# A two-helix minibinder against pyrimidine/purine nucleoside phosphorylase

The starting design is a 66-residue minibinder that lays two helices across a β-sheet of its target, pyrimidine/purine nucleoside phosphorylase from Bacteroidota. All structures and shifts in binding described here are computed, and none has been checked by experiment.

Target sequence: MSTTNNESPVAHNSYFDGTVQSLALATDKGKATVGVMKPGKYTFGTAAPEEMIVVAGELNVKLPGEDWAVYYAHQPFSIAANQSFDVSCDNDVAYICYYG

Starting design: SSRLEMVREQFELLSIALRGFRRWLRETGDPFVEAIVRALERFLAILRGEVREAEAEAAAAGGANQ

Folding the sequences together gives this model.
Amino acid sequence: MSTTNNESPVAHNSYFDGTVQSLALATDKGKATVGVMKPGKYTFGTAAPEEMIVVAGELNVKLPGEDWAVYYAHQPFSIAANQSFDVSCDNDVAYICYYG
Amino acid sequence: SSRLEMVREQFELLSIALRGFRRWLRETGDPFVEAIVRALERFLAILRGEVREAEAEAAAAGGANQ
């Protein structure tokens, strides 16, 4: 089978030379991305408010005005629009990000 | 929402993502996409166990009147 038509085309995003990659999905709760981060340190910016949920792994997060904190599986954090935040991880991390 | 609903949703979304990344890997052969596919496979195995655990918890709680 040369193609599968079980979903609409999905936007694939690749950041930081391929060490962070995600797919955009439509969900019952709105737009989301699902991604994986390889070990490293990353800085992200937001255009819209985001709720980010660590699904697997452990993610160190530095939110604006806060100290570094570790987020474990199933723990969410929120970021306002037009902010910048830093993350780091020593092992692979899977996440879901909801926009809105 | 309950823990069961949460872990089922996460499992479902990562499963959809895995299918998408496998398609991209097949079409491109990109070693970074391959690494992402392998990571997602490991994470889904973990999430499957968590779903089973949450199902057992819900069944036990459903048997106890609270």
């Amino acid at each position: 089978m040369s193609t599968t038509n079980n979903e609409s085309p999905v936007a694939h995003n690749s950041y930081f030379d391929g060490t962070v990659q995600s797919l955009a999905l439509a969900t019952d709760k709105g737009k989301a991305t699902v991604g994986v981060m390889k070990p490293g340190k990353y800085t992200f910016g937001t255009a819209a408010p985001e709720e980010m949920i660590v699904v697997a792994g452990e993610l160190n997060v530095k939110l604006p005005g806060e100290d570094w904190a570790v987020y474990y599986a199933h723990q969410p954090f929120s970021i306002a629009a037009n902010q910048s935040f830093d993350v780091s991880c020593d092992n692979d991390v899977a996440y879901i990000c909801y926009y809105g | 929402s309950s823990r069961l609903e949460m872990v089922r949703e996460q499992f479902e979304l990562l499963s959809i993502a895995l299918r998408g990344f496998r398609r991209w890997l097949r079409e491109t052969g990109d070693p970074f996409v391959e690494a992402i596919v392998r990571a997602l496979e490991r994470f889904l195995a973990i999430l499957r166990g968590e779903v089973r655990e949450a199902e057992a918890e819900a069944a036990a709680a459903g048997g106890a009147n609270q």

On binder helix 1, Q10, L13, L14, I16 and A17 cover a largely hydrophobic patch formed by target L25, T27, V34, V55 and I96, while binder F21 rests on target H12 and Q21 to L23. Helix 2 sets I36 and L40 on target V36, and F43 beside target A56 and A94. Salt bridges join binder E9 to target K29 and binder R42 to target D92.

Each variant is made from the parent, the best design so far, and compared with it.

## Variant 1: F43Y

Binder F43, on helix 2, sits against target A56, D92, V93 and A94. Upon F43Y, the complex is predicted to form less readily, and the change is dropped. The variant has no reliable pose, but the added hydroxyl may be hard to accommodate on this mostly nonpolar surface.

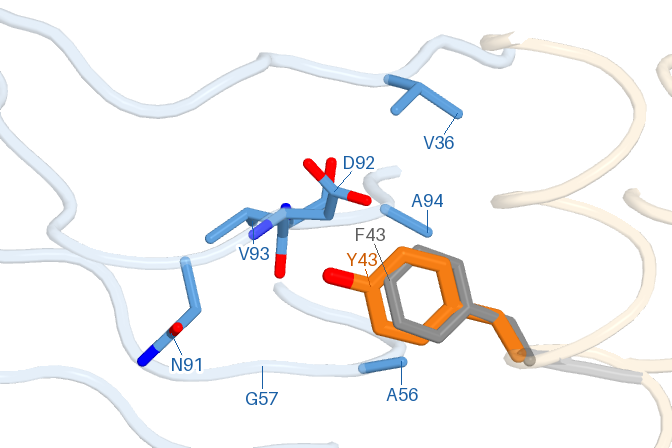
F43Y laid onto the parent's pose, with the old side chain gray, the new one orange and target residues, including A56, D92 and A94, blue. In every panel, a dashed line is a polar contact in that particular model; only those that persist from model to model count as bonds in the text.

## Variant 2: M6Y/R19H

On helix 1, binder M6 leans on target H74, while binder R19 has no lasting contact. The M6Y/R19H variant is expected to show weaker binding than the parent, which stays. Its placement is uncertain, and this pair alone cannot show which change is responsible.

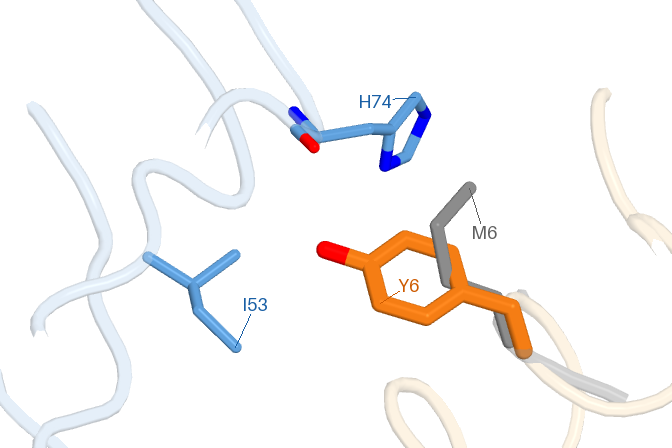
M6Y superimposed on the parent's pose, near target I53 and H74.

## Variant 3: E9R/I16T

Binder E9 pairs with target K29 and hydrogen-bonds to target Y98; binder I16 touches target L25. For E9R/I16T, the predicted consequence is that binding worsens, so neither change is kept. No dependable pose emerges. Arginine could repel target K29, and threonine offers target L25 less nonpolar surface, so either might contribute.

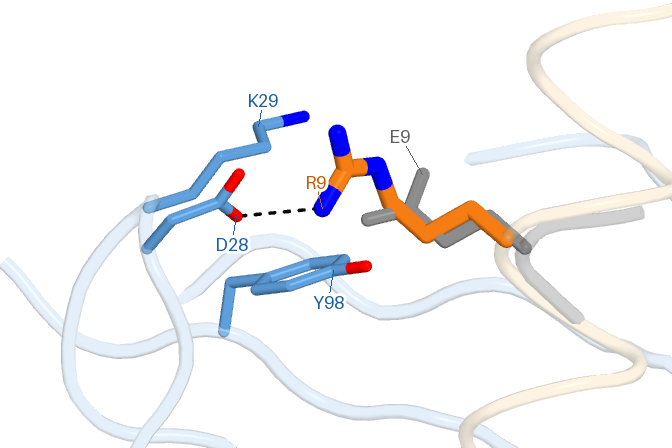
E9R with target D28, K29 and Y98.

## Variant 4: M6Y

Binder M6, the neighbor of target H74, now changes alone. The predicted effect of M6Y is that binding gets weaker, and the parent stands. Tyrosine therefore carries a cost even without R19H. Its contacts are unresolved, though a rigid ring may fit less easily here than a flexible chain.

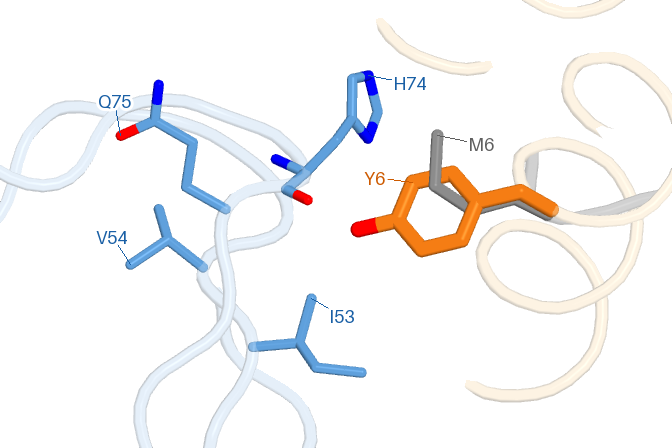
M6Y laid onto the parent's pose beside target I53, V54, H74 and Q75.

## Variant 5: R23N/I36L

Binder R23 on helix 1 only grazes target T3, whereas binder I36 on helix 2 lies against target Q21 and V36. Following R23N/I36L, the target is expected to be bound less well than by the parent, and the pair is set aside. Without a trustworthy pose, one tentative reading is that position 36 prefers a β-branched side chain, although R23N could also matter.

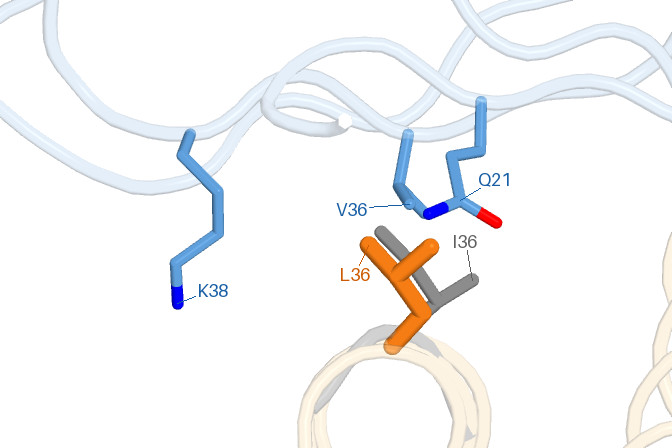
I36L with target Q21, V36 and K38.

## Variant 6: W24D/L40Y

Binder W24 on helix 1 meets target H12, and binder L40 on helix 2 meets target V36. In this model, W24D/L40Y appears to leave the binder no better or worse at binding the target. The parent is retained. The variant cannot be placed with confidence, so contacts do not explain why such substantial changes make so little difference.

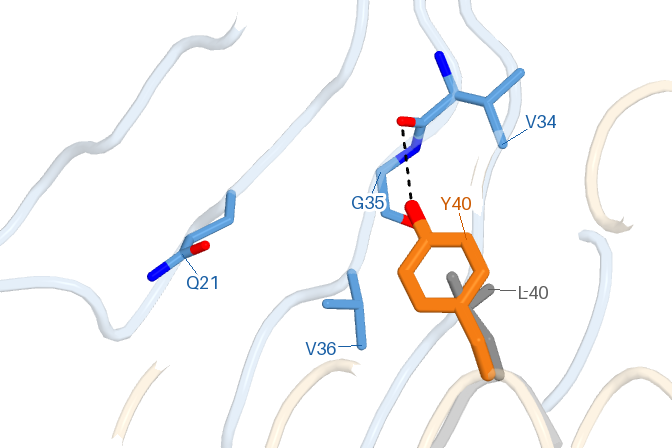
L40Y with target Q21, V34, G35 and V36.

## Variant 7: E9I

This change replaces the binder carboxylate that links to target K29 and Y98. Upon E9I, the modelled complex forms less readily, and glutamate stays. The new geometry is uncertain, but an isoleucine side chain cannot hydrogen-bond, which suggests that a polar partner for this part of the target is useful.

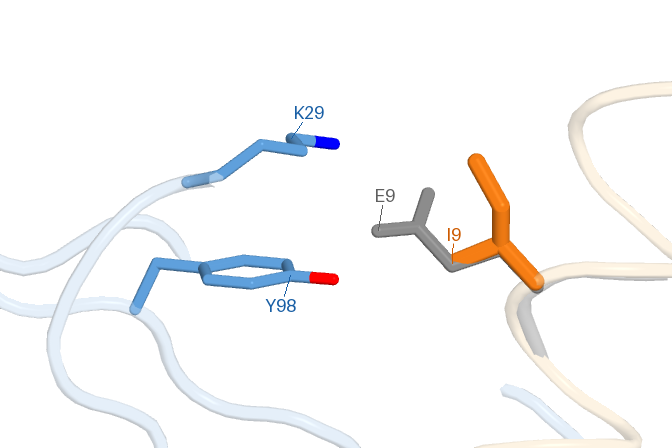
E9I superimposed on the parent's pose, beside target K29 and Y98.

## Variant 8: I36T/A45E

Both changes lie on binder helix 2, where I36 contacts target Q21 and V36, and binder A45 has no steady partner. The I36T/A45E variant is predicted to show far stronger binding than the parent, and it becomes the new parent.

Binder T36 keeps the same neighbors, and E45 makes no lasting target contact. Threonine preserves β-branching in a smaller, more polar form, which may suit a site shared by a glutamine and a valine. Glutamate might instead act through the helix or overall charge, so the credit cannot be assigned.

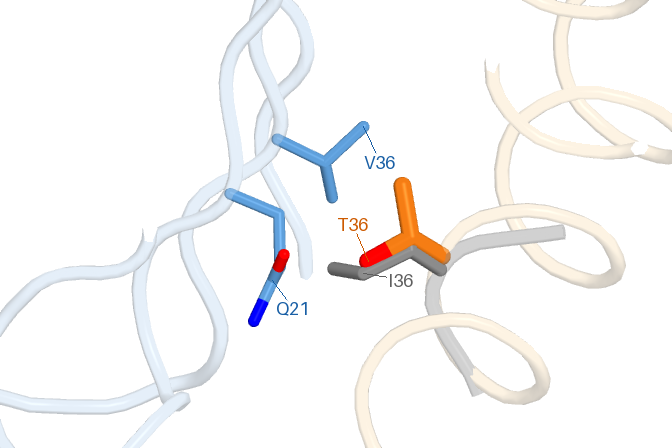
I36T against target Q21 and V36.

## Variant 9: T36H

The newly adopted binder T36 rests on target Q21 and V36. For T36H, the computed consequence is that binding worsens sharply, so threonine remains. Histidine keeps those neighbors, reaches target T19 and K38, and hydrogen-bonds to the backbone of target T19 and V36. These added contacts do not explain the loss; perhaps the ring crowds the site or is costly to remove from water.

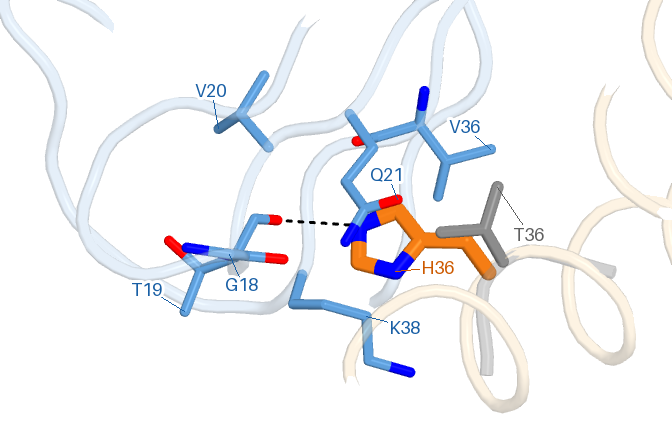
T36H among target T19, Q21, V36 and K38.

## Variant 10: A35Y/F43N

On helix 2, binder A35 brushes target K38, and binder F43 covers target A56 and D92 to A94. The expected effect of A35Y/F43N is that binding gets much weaker, and both changes are discarded.

Binder Y35 lies against target K38 and D92, hydrogen-bonding to the latter. Binder N43 retains only target A56 and A94. Elsewhere, binder L13 gains target Y98 and binder A39 gains target V36. Losing the phenyl ring plausibly outweighs these additions, though the tyrosine may share the blame.

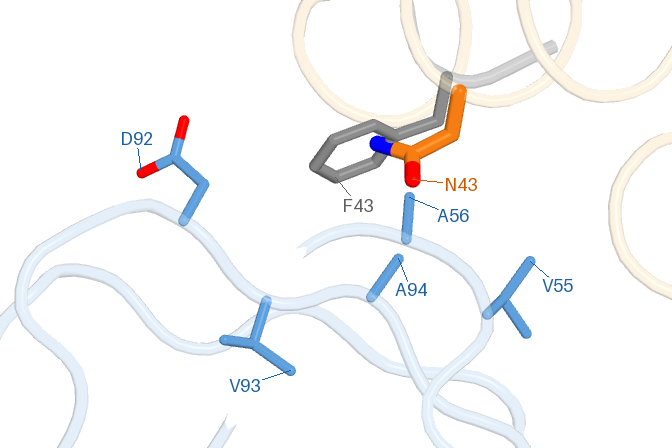
F43N with target A56, D92, V93 and A94.

## Variant 11: E9K

In this parent, binder E9 lies along target K29, forms a salt bridge with it and hydrogen-bonds to target Y98. Following E9K, the target is predicted to be bound far less well, and the parent stays. Lysine forms a salt bridge with target D28 instead. That pairing apparently cannot make up for losing the original links and bringing a positive charge near target K29.

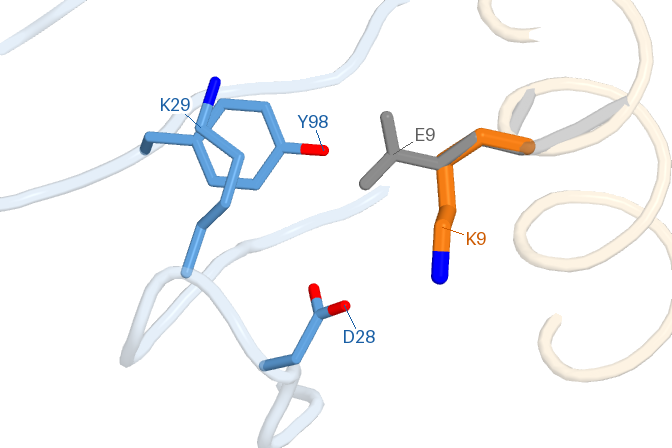
E9K with target D28, K29 and Y98.

## Variant 12: Q10S/F32K

Binder Q10 on helix 1 touches target V55 and I96 and hydrogen-bonds to target H74; binder F32 on helix 2 rests on target G18. In this model, Q10S/F32K appears to leave the binder worse at binding the target, and the pair is not adopted.

Binder S10 reaches only target V55. Binder K32 keeps target G18 and adds packing, a salt bridge and a backbone hydrogen bond with target D17. The shortened side chain at position 10 is the likelier cause.

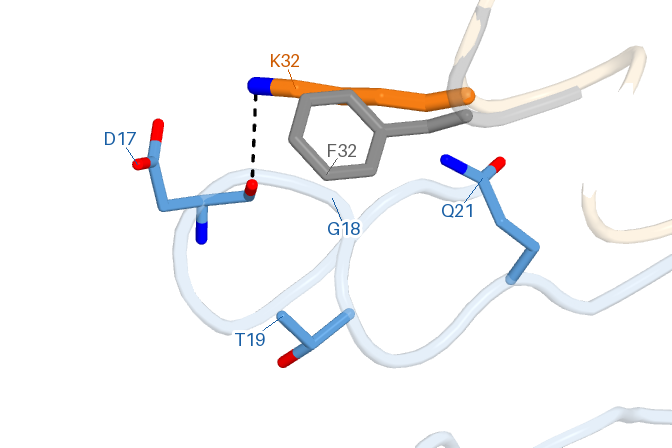
F32K beside target D17, G18, T19 and Q21.

## Variant 13: F32K/A35S

Binder F32 sits on the target loop at G18, and binder A35 makes only glancing contact with target K38. Upon F32K/A35S, the complex is predicted to form more readily, and this variant becomes the parent.

Binder K32 again engages the charge and backbone of target D17, and binder S35 hydrogen-bonds to target K38, while binder T36 loses target Q21. Polar side chains seem to suit these charged loops, though neither change is tested alone. The result also strengthens the suspicion that Q10S caused the preceding loss.

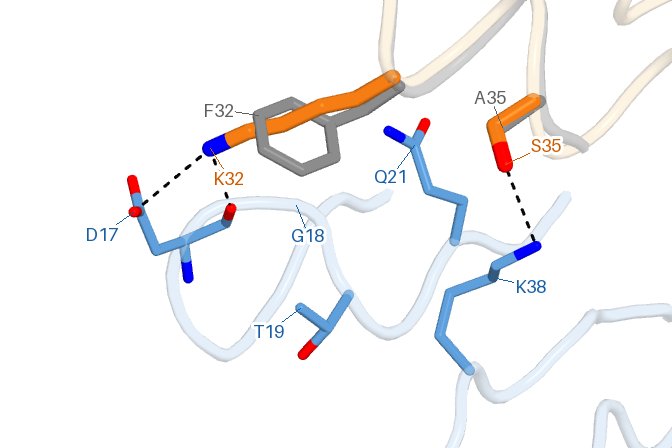
F32K and A35S with target D17, G18 and K38.

## Variant 14: L13F/A39G

Binder L13 on helix 1 fits against target T27 and I96, and binder A39 on helix 2 against target D92. The L13F/A39G variant is expected to show far weaker binding than the parent, and it is dropped. Binder F13 adds target L25 and Y98 to its neighbors, while G39 scarcely reaches target D92. The ring may be too bulky, or glycine may destabilize the helix while giving up packing.

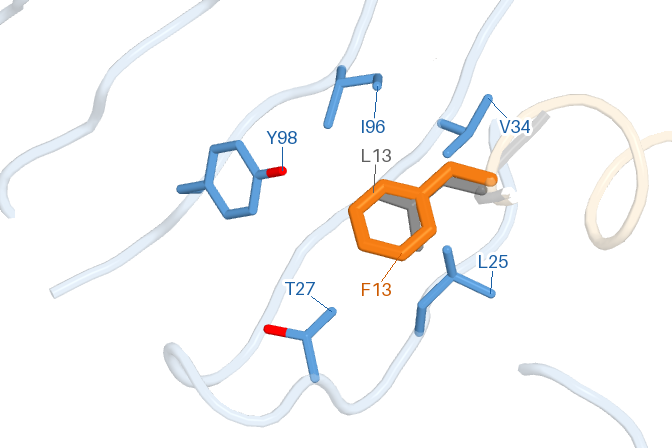
L13F among target L25, T27, I96 and Y98.

## Variant 15: E9F/K32G

Binder E9 engages target K29 and Y98, and binder K32 engages target D17 and G18. For E9F/K32G, the predicted consequence is that binding worsens, leaving the parent in place. Binder F9 merely rests on target K29, and G32 hardly meets the target, although binder T36 regains target Q21. Lost polar bonds at either site could account for the decline.

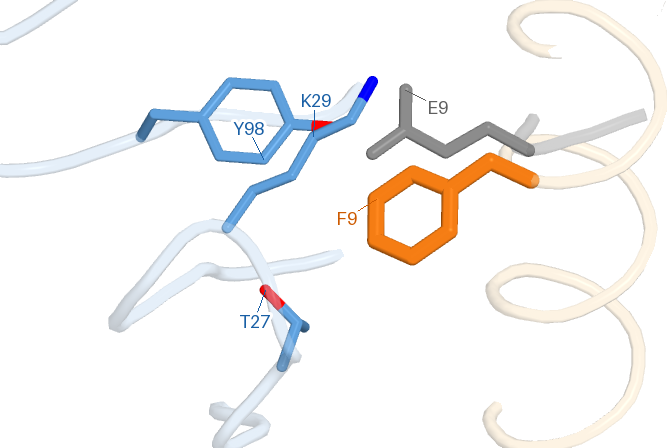
E9F with target T27, K29 and Y98.

## Variant 16: W24K

Binder W24 lies against target H12. The predicted effect of W24K is that binding gets stronger, and the change is carried into a new parent. Lysine maintains the contact with target H12, and binder T36 recovers target Q21. No new polar bond appears, so the explanation is uncertain; a slimmer, flexible side chain may let the helices settle more comfortably.

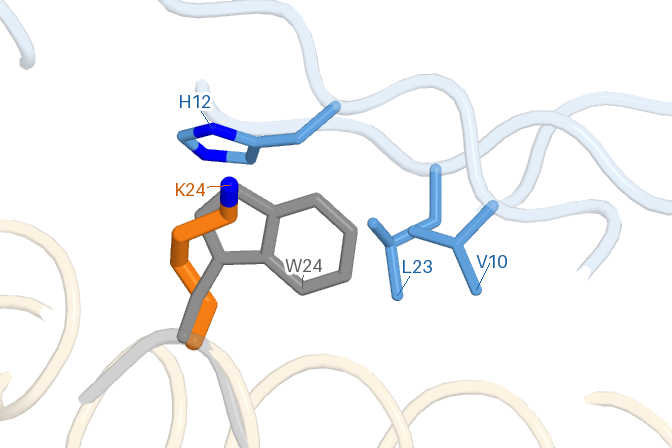
W24K near target V10, H12 and L23.

## Variant 17: E9N

Binder E9 still holds its salt bridge to target K29 and its hydrogen bond to target Y98. Following E9N, the target is expected to be bound about as well as by the parent, which is kept. Asparagine gives up target K29 but preserves the bond to Y98. Alongside the other changes at position 9, this suggests that the hydrogen bond matters more than the negative charge.

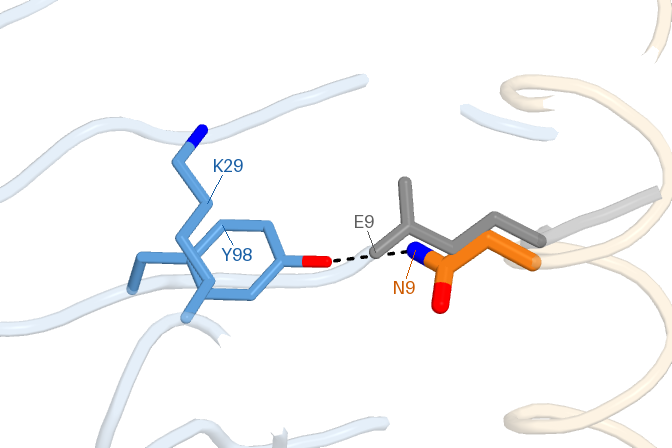
E9N with target K29 and Y98.

## Variant 18: M6K/V7L

Binder M6 rests on target H74, which the adjacent binder V7 only skims. In this model, M6K/V7L appears to leave the binder no better or worse at binding the target, so the parent remains. Binder K6 has no persistent contact, while L7 now lies against target H74. One position may simply take over the packing from the other.

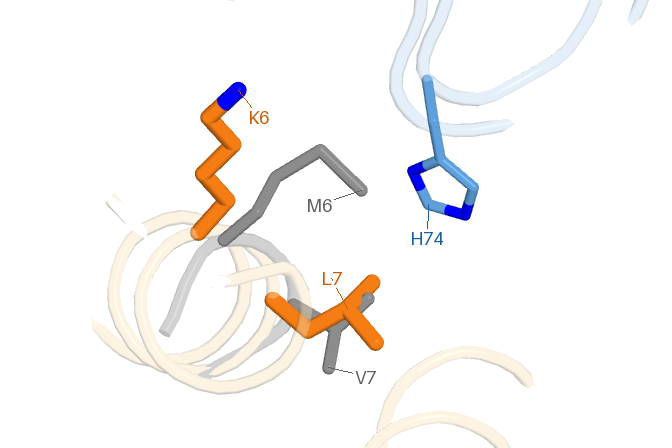
M6K and V7L beside target H74.

## The final design

The best design carries W24K/F32K/A35S/I36T/A45E. It is predicted to bind far better than the starting design, and its interface is modelled with confidence.

Final sequence: SSRLEMVREQFELLSIALRGFRRKLRETGDPKVESTVRALERFLEILRGEVREAEAEAAAAGGANQ

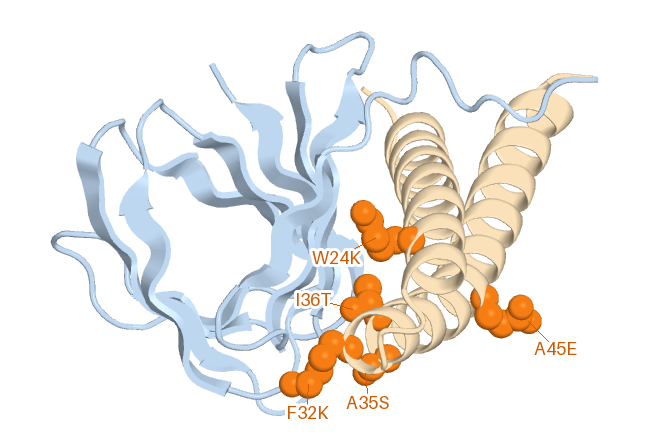
The whole final complex, with the target pale blue, the binder pale orange and side chains that differ from the start as orange spheres.

## What this target wants from a binder

The predictions favor a nonpolar core over the target's sheet, supplied by binder L13, L14, I16, A17, F21, L40 and F43, although several of these are never varied alone. Position 43 does better with phenylalanine than tyrosine. Position 10 seems to need glutamine's reach to target H74 and I96. At position 36, the best designs carry a small, β-branched threonine, whose gain comes together with A45E.

Around that core, the predictions favor polar side chains: glutamate or asparagine at binder position 9 to hydrogen-bond with target Y98, lysine at 24 beside target H12, and the K32/S35 pair facing target D17 and K38. Binder R42 and E50 retain their links to target D92 and H74. A nonpolar contact with target H74 can apparently come from binder M6 or L7.

The changes to avoid are tyrosine at binder position 6 or 43, histidine at 36, and positive or nonpolar residues at 9. The pairs L13F/A39G and A35Y/F43N also carry large predicted losses. Larger side chains often reach more of this target without improving predicted binding, so fit and chemistry appear to be better guides than added contact.